Student: The target is a DUF4180 domain-containing protein from Alphaproteobacteria: MSTYTLPAAGPPIATEDDARDVVGDALGQGAELVVIPVERLSPDFFRLGTGLAGAVLQKFTNYRLRVAIVGDISAYAAKSAPLRDFVRESNRRGEVRFLASEAEL

The starting nanobody, numbered sequentially along its chain, is: QVQLQESGGGLVQAGDSLRLSCTTSGSISSFNFVGWFRQAPGEEREFGASIKSDGRTYYADSVKGRFTISRDNAKNTVYLQMNSLKAEDTAVYYCAALGLDPDDPLGEDLYWGQGTQVTVSS

A model of the two together, with the target as the first chain:
């Protein structure tokens, strides 16, 4: 499976347009899986009330790209039961996975 | 309306070269990427090569070192130079382009050409 891994250093994905740019890079490389370090996501992504997670992830789903979000989200998850529920369901479905490290890919 | 027109396909022998062309109806700089995907009979369409608006290029492992993608912005044309062709390169080659307009109300903004057949005899 072809994988596009974003570098940990770089501007955060904070808008739908940022996600579209990543999708373009992924499709243009022939990737089927996109690996996104947590550091590359705006903190608003993890505040589900903003709607950013849904908007961003839908862009990947529209082009049938799988997503792995890699890194420590415990600080966000400790403060949000909706986020914990979202992560659990997302991991169960497997199209978008939240992983502690790349070793879990 | 974006139009992509491929040309340059044909029947060749293993080891031969071919150059494919993809002419776009608009400026190449208006796309996130323009690239080539291919589909052999009974298989899913697979990535071959691409060139981004900033000039970066990408290749599938199966073609790296043998295929070269390039562009001529004045002619709105992207080329795929295919060297050292093998029987497993036999496929319909599709030009594809991803638009840069995030506000497109019509949804899908990945455009495809009609395809050009490449057949490599062993």
């Amino acid at each position: 499976m072809s994988t596009y891994t974003l570098p940990a250093a770089g501007p955060p994905i904070a808008t739908e347009d940022d996600a579209r740019d990543v999708v373009g890079d992924a499709l243009g490389q022939g990737a089927e899986l996109v690996v996104i370090p947590v550091e590359r996501l705006s903190p608003d992504f993890f505040r589900l009330g903003t709607g950013l997670a849904g908007a961003v992830l839908q862009k990947f789903t529209n082009y049938r790209l799988r997503v792995a979000i890699v890194g420590d989200i415990s600080a966000y998850a400790a403060k949000s039961a909706p986020l914990r529920d979202f992560v659990r369901e997302s991991n169960r479905r497997g199209e978008v996975r939240f992983l502690a490290s790349e070793a879990e890919l | 309306q974006v139009q992509l027109q491929e040309s340059g396909g044909g029947l060749v022998q293993a080891g031969d070269s071919l150059r494919l062309s993809c002419t776009t109806s608009g400026s190449i700089s208006s796309f996130n990427f323009v690239g080539w995907f291919r589909q052999a009979p009974g298989e899913e369409r697979e990535f071959g090569a691409s060139i981004k608006s900033d000039g970066r290029t990408y290749y599938a492992d199966s073609v790296k070192g043998r295929f070269t993608i390039s562009r001529d912005n004045a002619k709105n044309t992207v080329y795929l130079q295919m060297n050292s062709l093998k029987a497993e390169d036999t496929a319909v080659y599709y030009c594809a382009a991803l638009g840069l307009d995030p506000d497109d109300p019509l949804g899908e903004d990945l455009y495809w050409g009609q395809g050009t057949q490449v057949t490599v005899s062993s």

Tutor: All structures and binding outcomes here are computed, not measured.

Student: N to L at position 32 with Y to G at position 58: keep or toss?

Tutor: Toss; predicted binding is far worse. In the binder, N32 of CDR1 rests on target G24, and Y58 of CDR2 on target Q29. The variant has no reliable pose, and either mutation could be responsible.

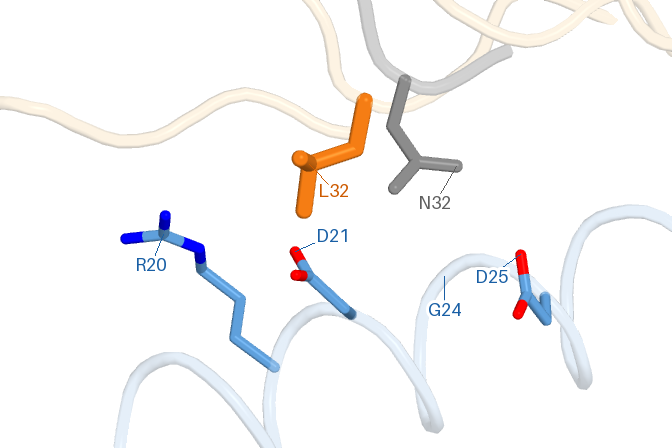
N to L at position 32 near target R20, D21, G24 and D25, with the old side chain gray, the new one orange and target residues blue. The close-ups each come from a single predicted structure, whose polar contacts are dashed; the description keeps to bonds found in a majority of the models.

Student: I'm worried F to K at position 33 might wreck binding. Should I be?

Tutor: Yes, it is predicted to worsen greatly. This CDR1 ring covers target L27 and G28, and lysine yields no convincing complex. A charge probably suits that nonpolar patch poorly.

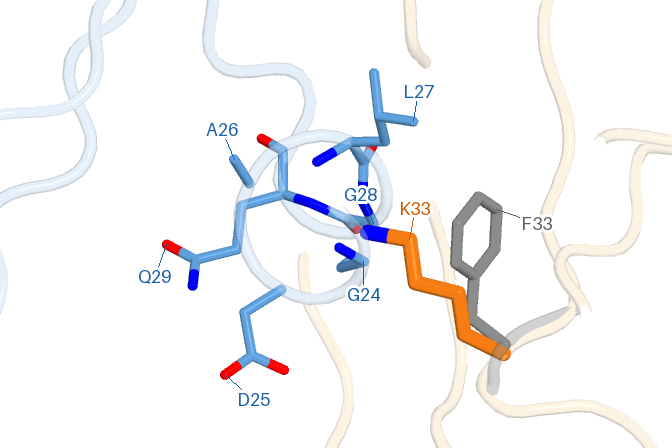
F to K at position 33, overlaid on the earlier pose, near target G24, L27 and G28.

Student: Is G to F at position 99 an upgrade?

Tutor: Yes, a predicted upgrade, giving the best design so far. In CDR3, G99's backbone hydrogen bond to target R20 goes, and F99 makes no lasting contact. However, binder L100 now leans on R20, and the backbone of binder P105 bonds to target K59. Replacing flexible glycine may reshape the loop.

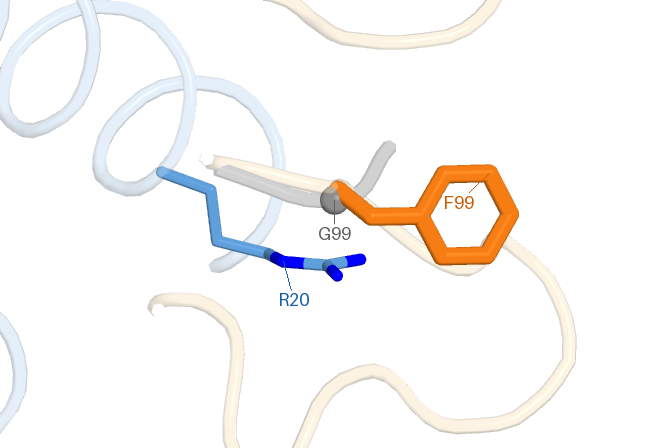
G to F at position 99, with target R20.

Student: S to W at position 50: keep or toss?

Tutor: Toss; modelled binding falls sharply, with no dependable pose. This CDR2 serine hydrogen-bonds to the backbone of target G28. Tryptophan is probably too bulky for so close an approach.

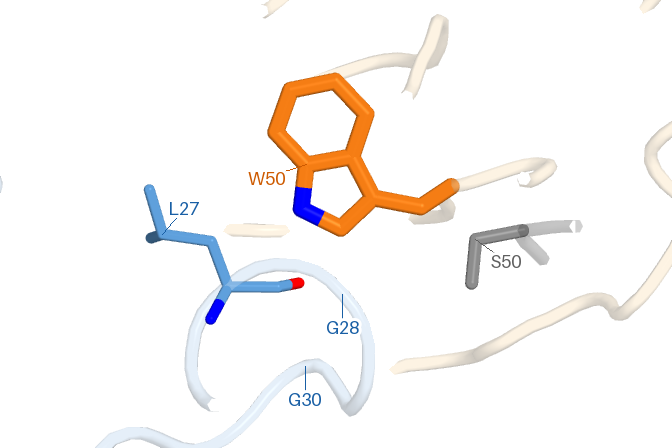
S to W at position 50, near target L27, G28 and G30.

Student: Should I worry about D to W at position 104 with P to D at position 105?

Tutor: Yes, expect much weaker binding. In CDR3, D104 only grazes target R20, while P105 has that backbone bond to K59. No clear pose emerges. Added bulk or the loss of proline's rigidity could upset the loop.

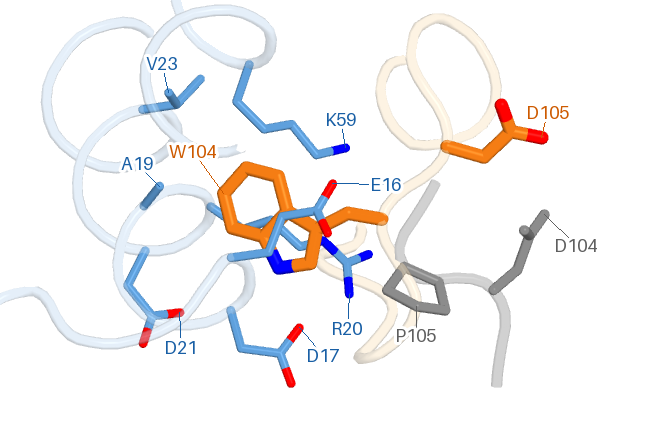
D to W at position 104 and P to D at position 105, overlaid on the earlier pose, near target D17, R20 and K59.

Student: Is N to K at position 32 with D to W at position 101 an upgrade?

Tutor: No, a predicted downgrade. K32 still touches target G24 and adds salt bridges to D21 and D25. But W101 loses the aspartate's backbone bond to target R20. Binder F99 and D109 pick up contacts with R20, while the L100 and P105 contacts disappear. The CDR3 rearrangement may cost more than the salt bridges provide.

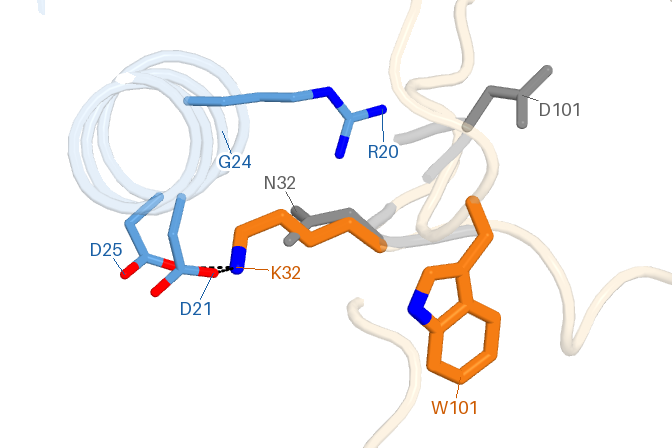
N to K at position 32 and D to W at position 101, with target R20, D21, G24 and D25.

Student: D to T at position 109 with L to V at position 110: keep or toss?

Tutor: Toss; computed binding is much poorer. Late in CDR3, D109 pairs with target K59's charge and L110 lies against target Y63. The variant finds no trustworthy pose, and this step cannot separate losing the charge from shortening the leucine.

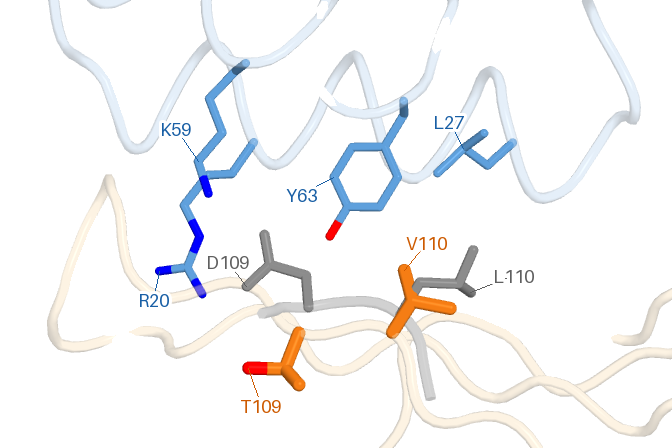
D to T at position 109 and L to V at position 110, overlaid on the earlier pose, near target R20, K59 and Y63.

Student: Might S to A at position 50 with P to L at position 105 hurt binding?

Tutor: Yes, badly, in the prediction, and the pose becomes uncertain. Alanine lacks the hydroxyl to bond with target G28, and leucine may loosen the loop where P105 meets target K59. Either could matter.

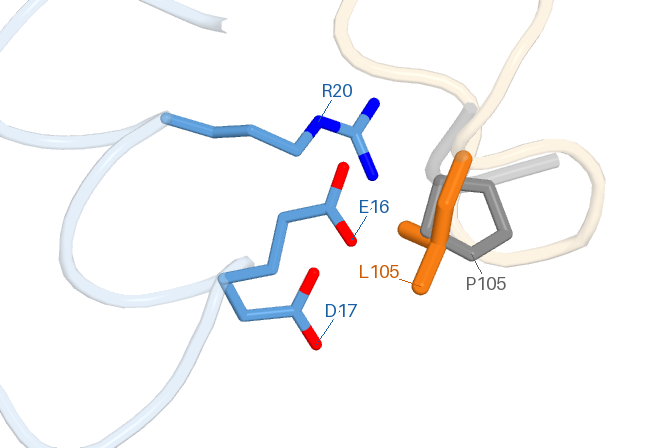
P to L at position 105, near target E16, D17 and R20.

Student: Is N to S at position 32 an upgrade?

Tutor: No, a large predicted downgrade. Asparagine touches target G24, whereas serine holds no consistent contact. It may be too short, though that alone hardly explains such a drop.

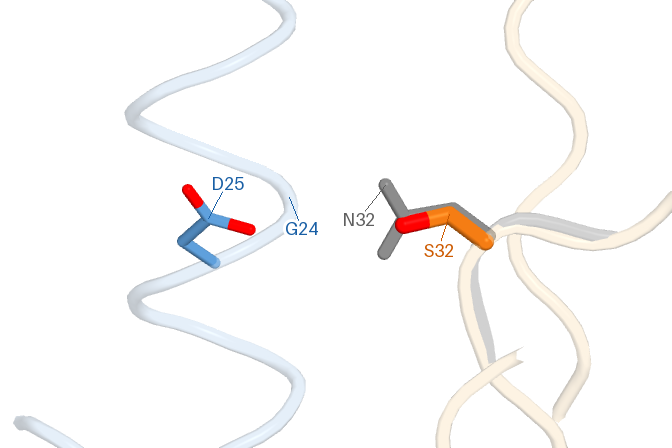
N to S at position 32, near target G24 and D25.

Student: S to E at position 50 with L to Y at position 110: keep or toss?

Tutor: Toss; binding is predicted to suffer heavily, with no settled pose. Glutamate cannot donate serine's hydrogen bond to target G28, and tyrosine might crowd target Y63, where leucine fits. Blame remains unassigned.

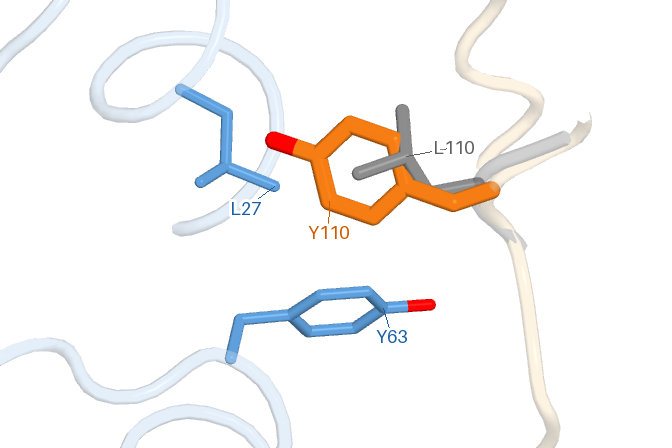
L to Y at position 110, overlaid on the earlier pose, near target L27 and Y63.

Student: I'm worried about K to F at position 52 with D to Y at position 109. Should I be?

Tutor: No, predicted binding improves greatly, making this the best design so far. Both salt bridges go: K52's to target D25 and D109's to target K59. In CDR2, F52 lies on D25 and G28, while binder R56 takes over the bridge to D25. Y109 has no stable contact. Binder S50 nestles against G28 and L106 reaches target E16, though P105 loses its bond. The ring plausibly suits the flat helix surface, but the mutations share the credit.

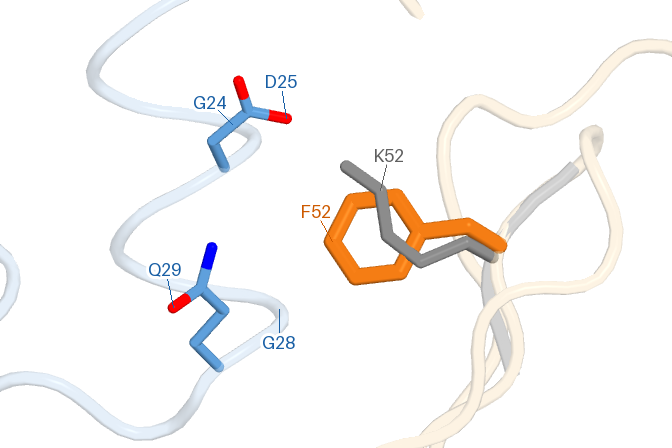
K to F at position 52, near target G24, D25, G28 and Q29.

Student: Is F to Q at position 52 with L to M at position 110 an upgrade?

Tutor: No, a steep predicted downgrade, without a credible pose. A polar amide replaces the ring on target D25 and G28, and a more flexible chain replaces the leucine on Y63. Either could weaken packing.

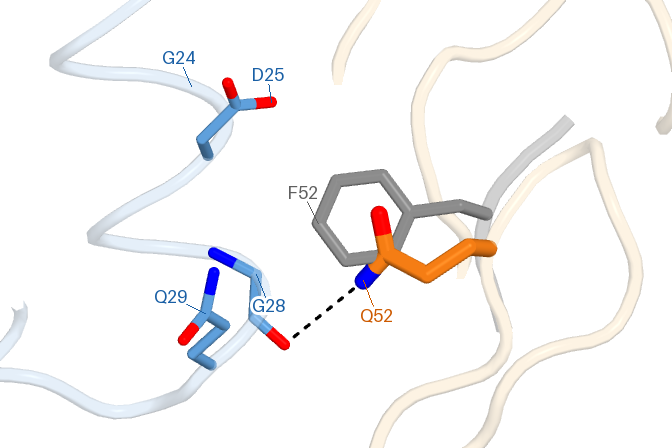
F to Q at position 52, near target G24, D25, G28 and Q29.

Student: F to K at position 33, now on the best design so far: keep or toss?

Tutor: Toss; predicted binding is again far worse, with no firm pose. The gains elsewhere apparently cannot replace the ring over target L27 and G28.

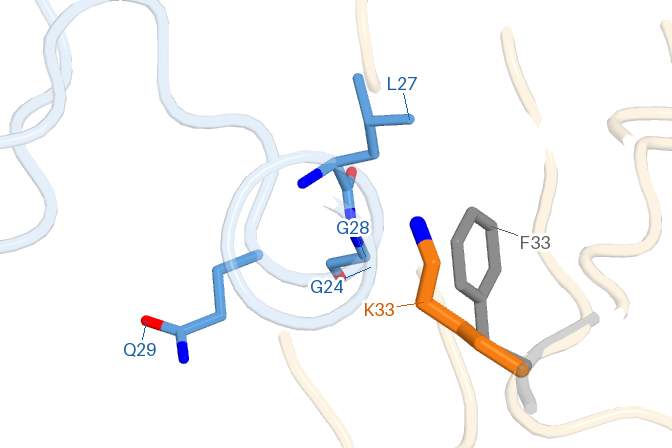
F to K at position 33, overlaid on the earlier pose, near target G24, L27, G28 and Q29.

Student: Should I worry about L to F at position 98 with L to G at position 106?

Tutor: No, these CDR3 mutations should enhance binding and become the best design so far. L98 touches only target G24, while F98 spans V23, G24, L27 and Y63. Position 106 trades its contact with target E16 for backbone hydrogen bonds to D17 and K59. Binder F33 and F52 also reach G24, while P105 leaves D17. Broader packing and a closer backbone may both contribute.

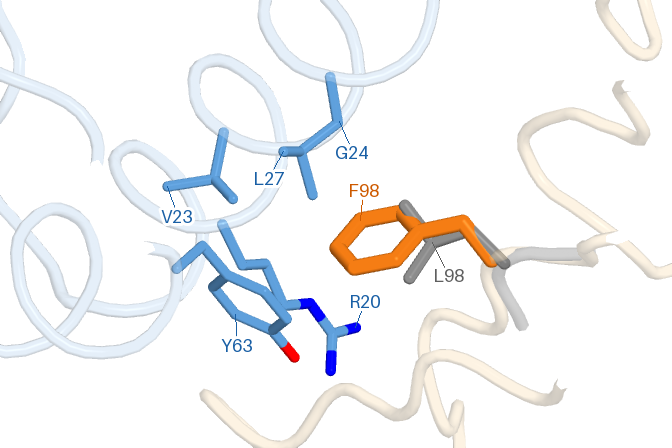
L to F at position 98, with target R20, V23, G24, L27 and Y63.

Student: Is S to P at position 50 with Y to N at position 58 an upgrade?

Tutor: No, a major predicted downgrade. P50 still touches target G28 but loses the hydrogen bond, and N58 only brushes Q29. Framework F47 leaves target G28, Q29 and G30, as binder F37 meets L27 and G28. Binder E44 also nears target E32, a like charge. The binder seems to shift unfavorably.

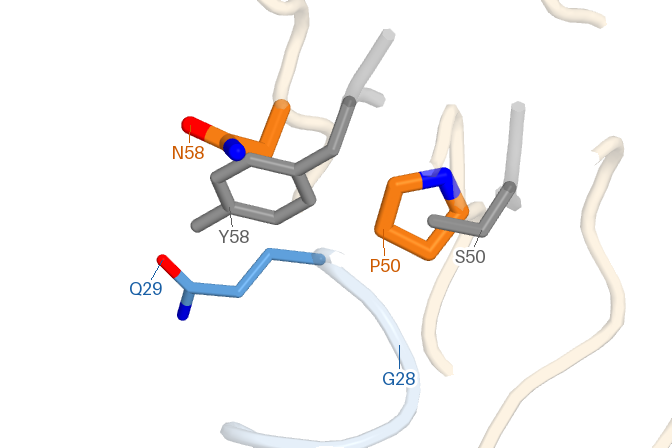
S to P at position 50 and Y to N at position 58, with target G28 and Q29.

Student: F to M at position 52: keep or toss?

Tutor: Toss; modelled binding worsens. The ring covers target G24, D25 and G28, but methionine reaches only G28. Binder N32 regains G24, yet F33 loses it and R56 loses its salt bridge. A flat ring seems to matter beyond simple hydrophobicity.

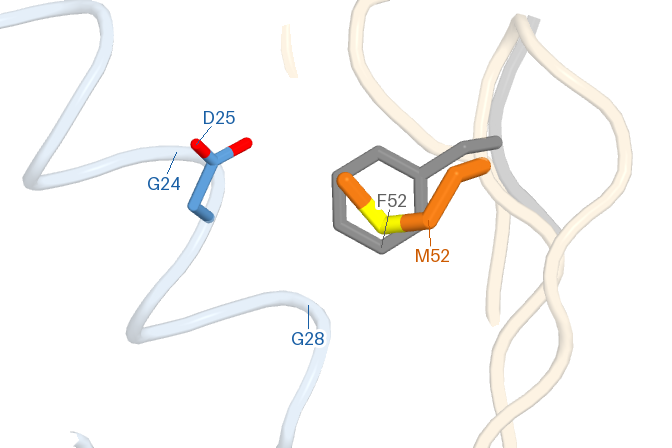
F to M at position 52, with target G24, D25 and G28.

Student: Which design comes out best overall?

Tutor: The one carrying K to F at position 52, L to F at position 98, G to F at position 99, L to G at position 106 and D to Y at position 109. Its predicted binding is far better than the start's, with a confidently modelled interface: QVQLQESGGGLVQAGDSLRLSCTTSGSISSFNFVGWFRQAPGEEREFGASIFSDGRTYYADSVKGRFTISRDNAKNTVYLQMNSLKAEDTAVYYCAAFFLDPDDPGGEYLYWGQGTQVTVSS

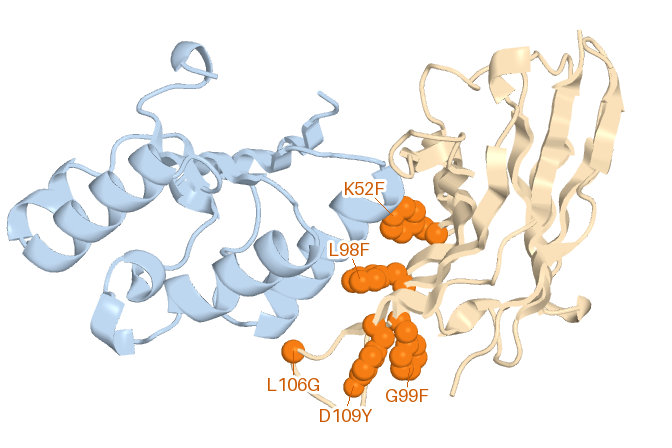
The final complex, with the target pale blue, the binder pale orange and the side chains changed from the start as orange spheres.

Student: What does this target want from a binder?

Tutor: The predictions favor aromatic rings over the target helix around G24, L27 and G28, where glycines leave the surface open. Binder F33, F52 and F98 cover it, with F47 and Y58 beside target Q29. They also favor a small hydrogen-bond donor, S50, facing G28, and R56 pairing with D25.

In CDR3, the favored loop presents its backbone to target R20 through D101, D104 and G107, and to D17 and K59 through G106. Binder L100 rests on R20, E108 pairs with K59, and L110 meets Y63.

The predictions discourage lysine at binder position 33, serine at 32, bulk at 50 and losing the ring at 52. Replacing Y58, P105 or L110 also fares poorly, though only ever alongside another mutation. Extra salt bridges alone are no guarantee of better predicted binding.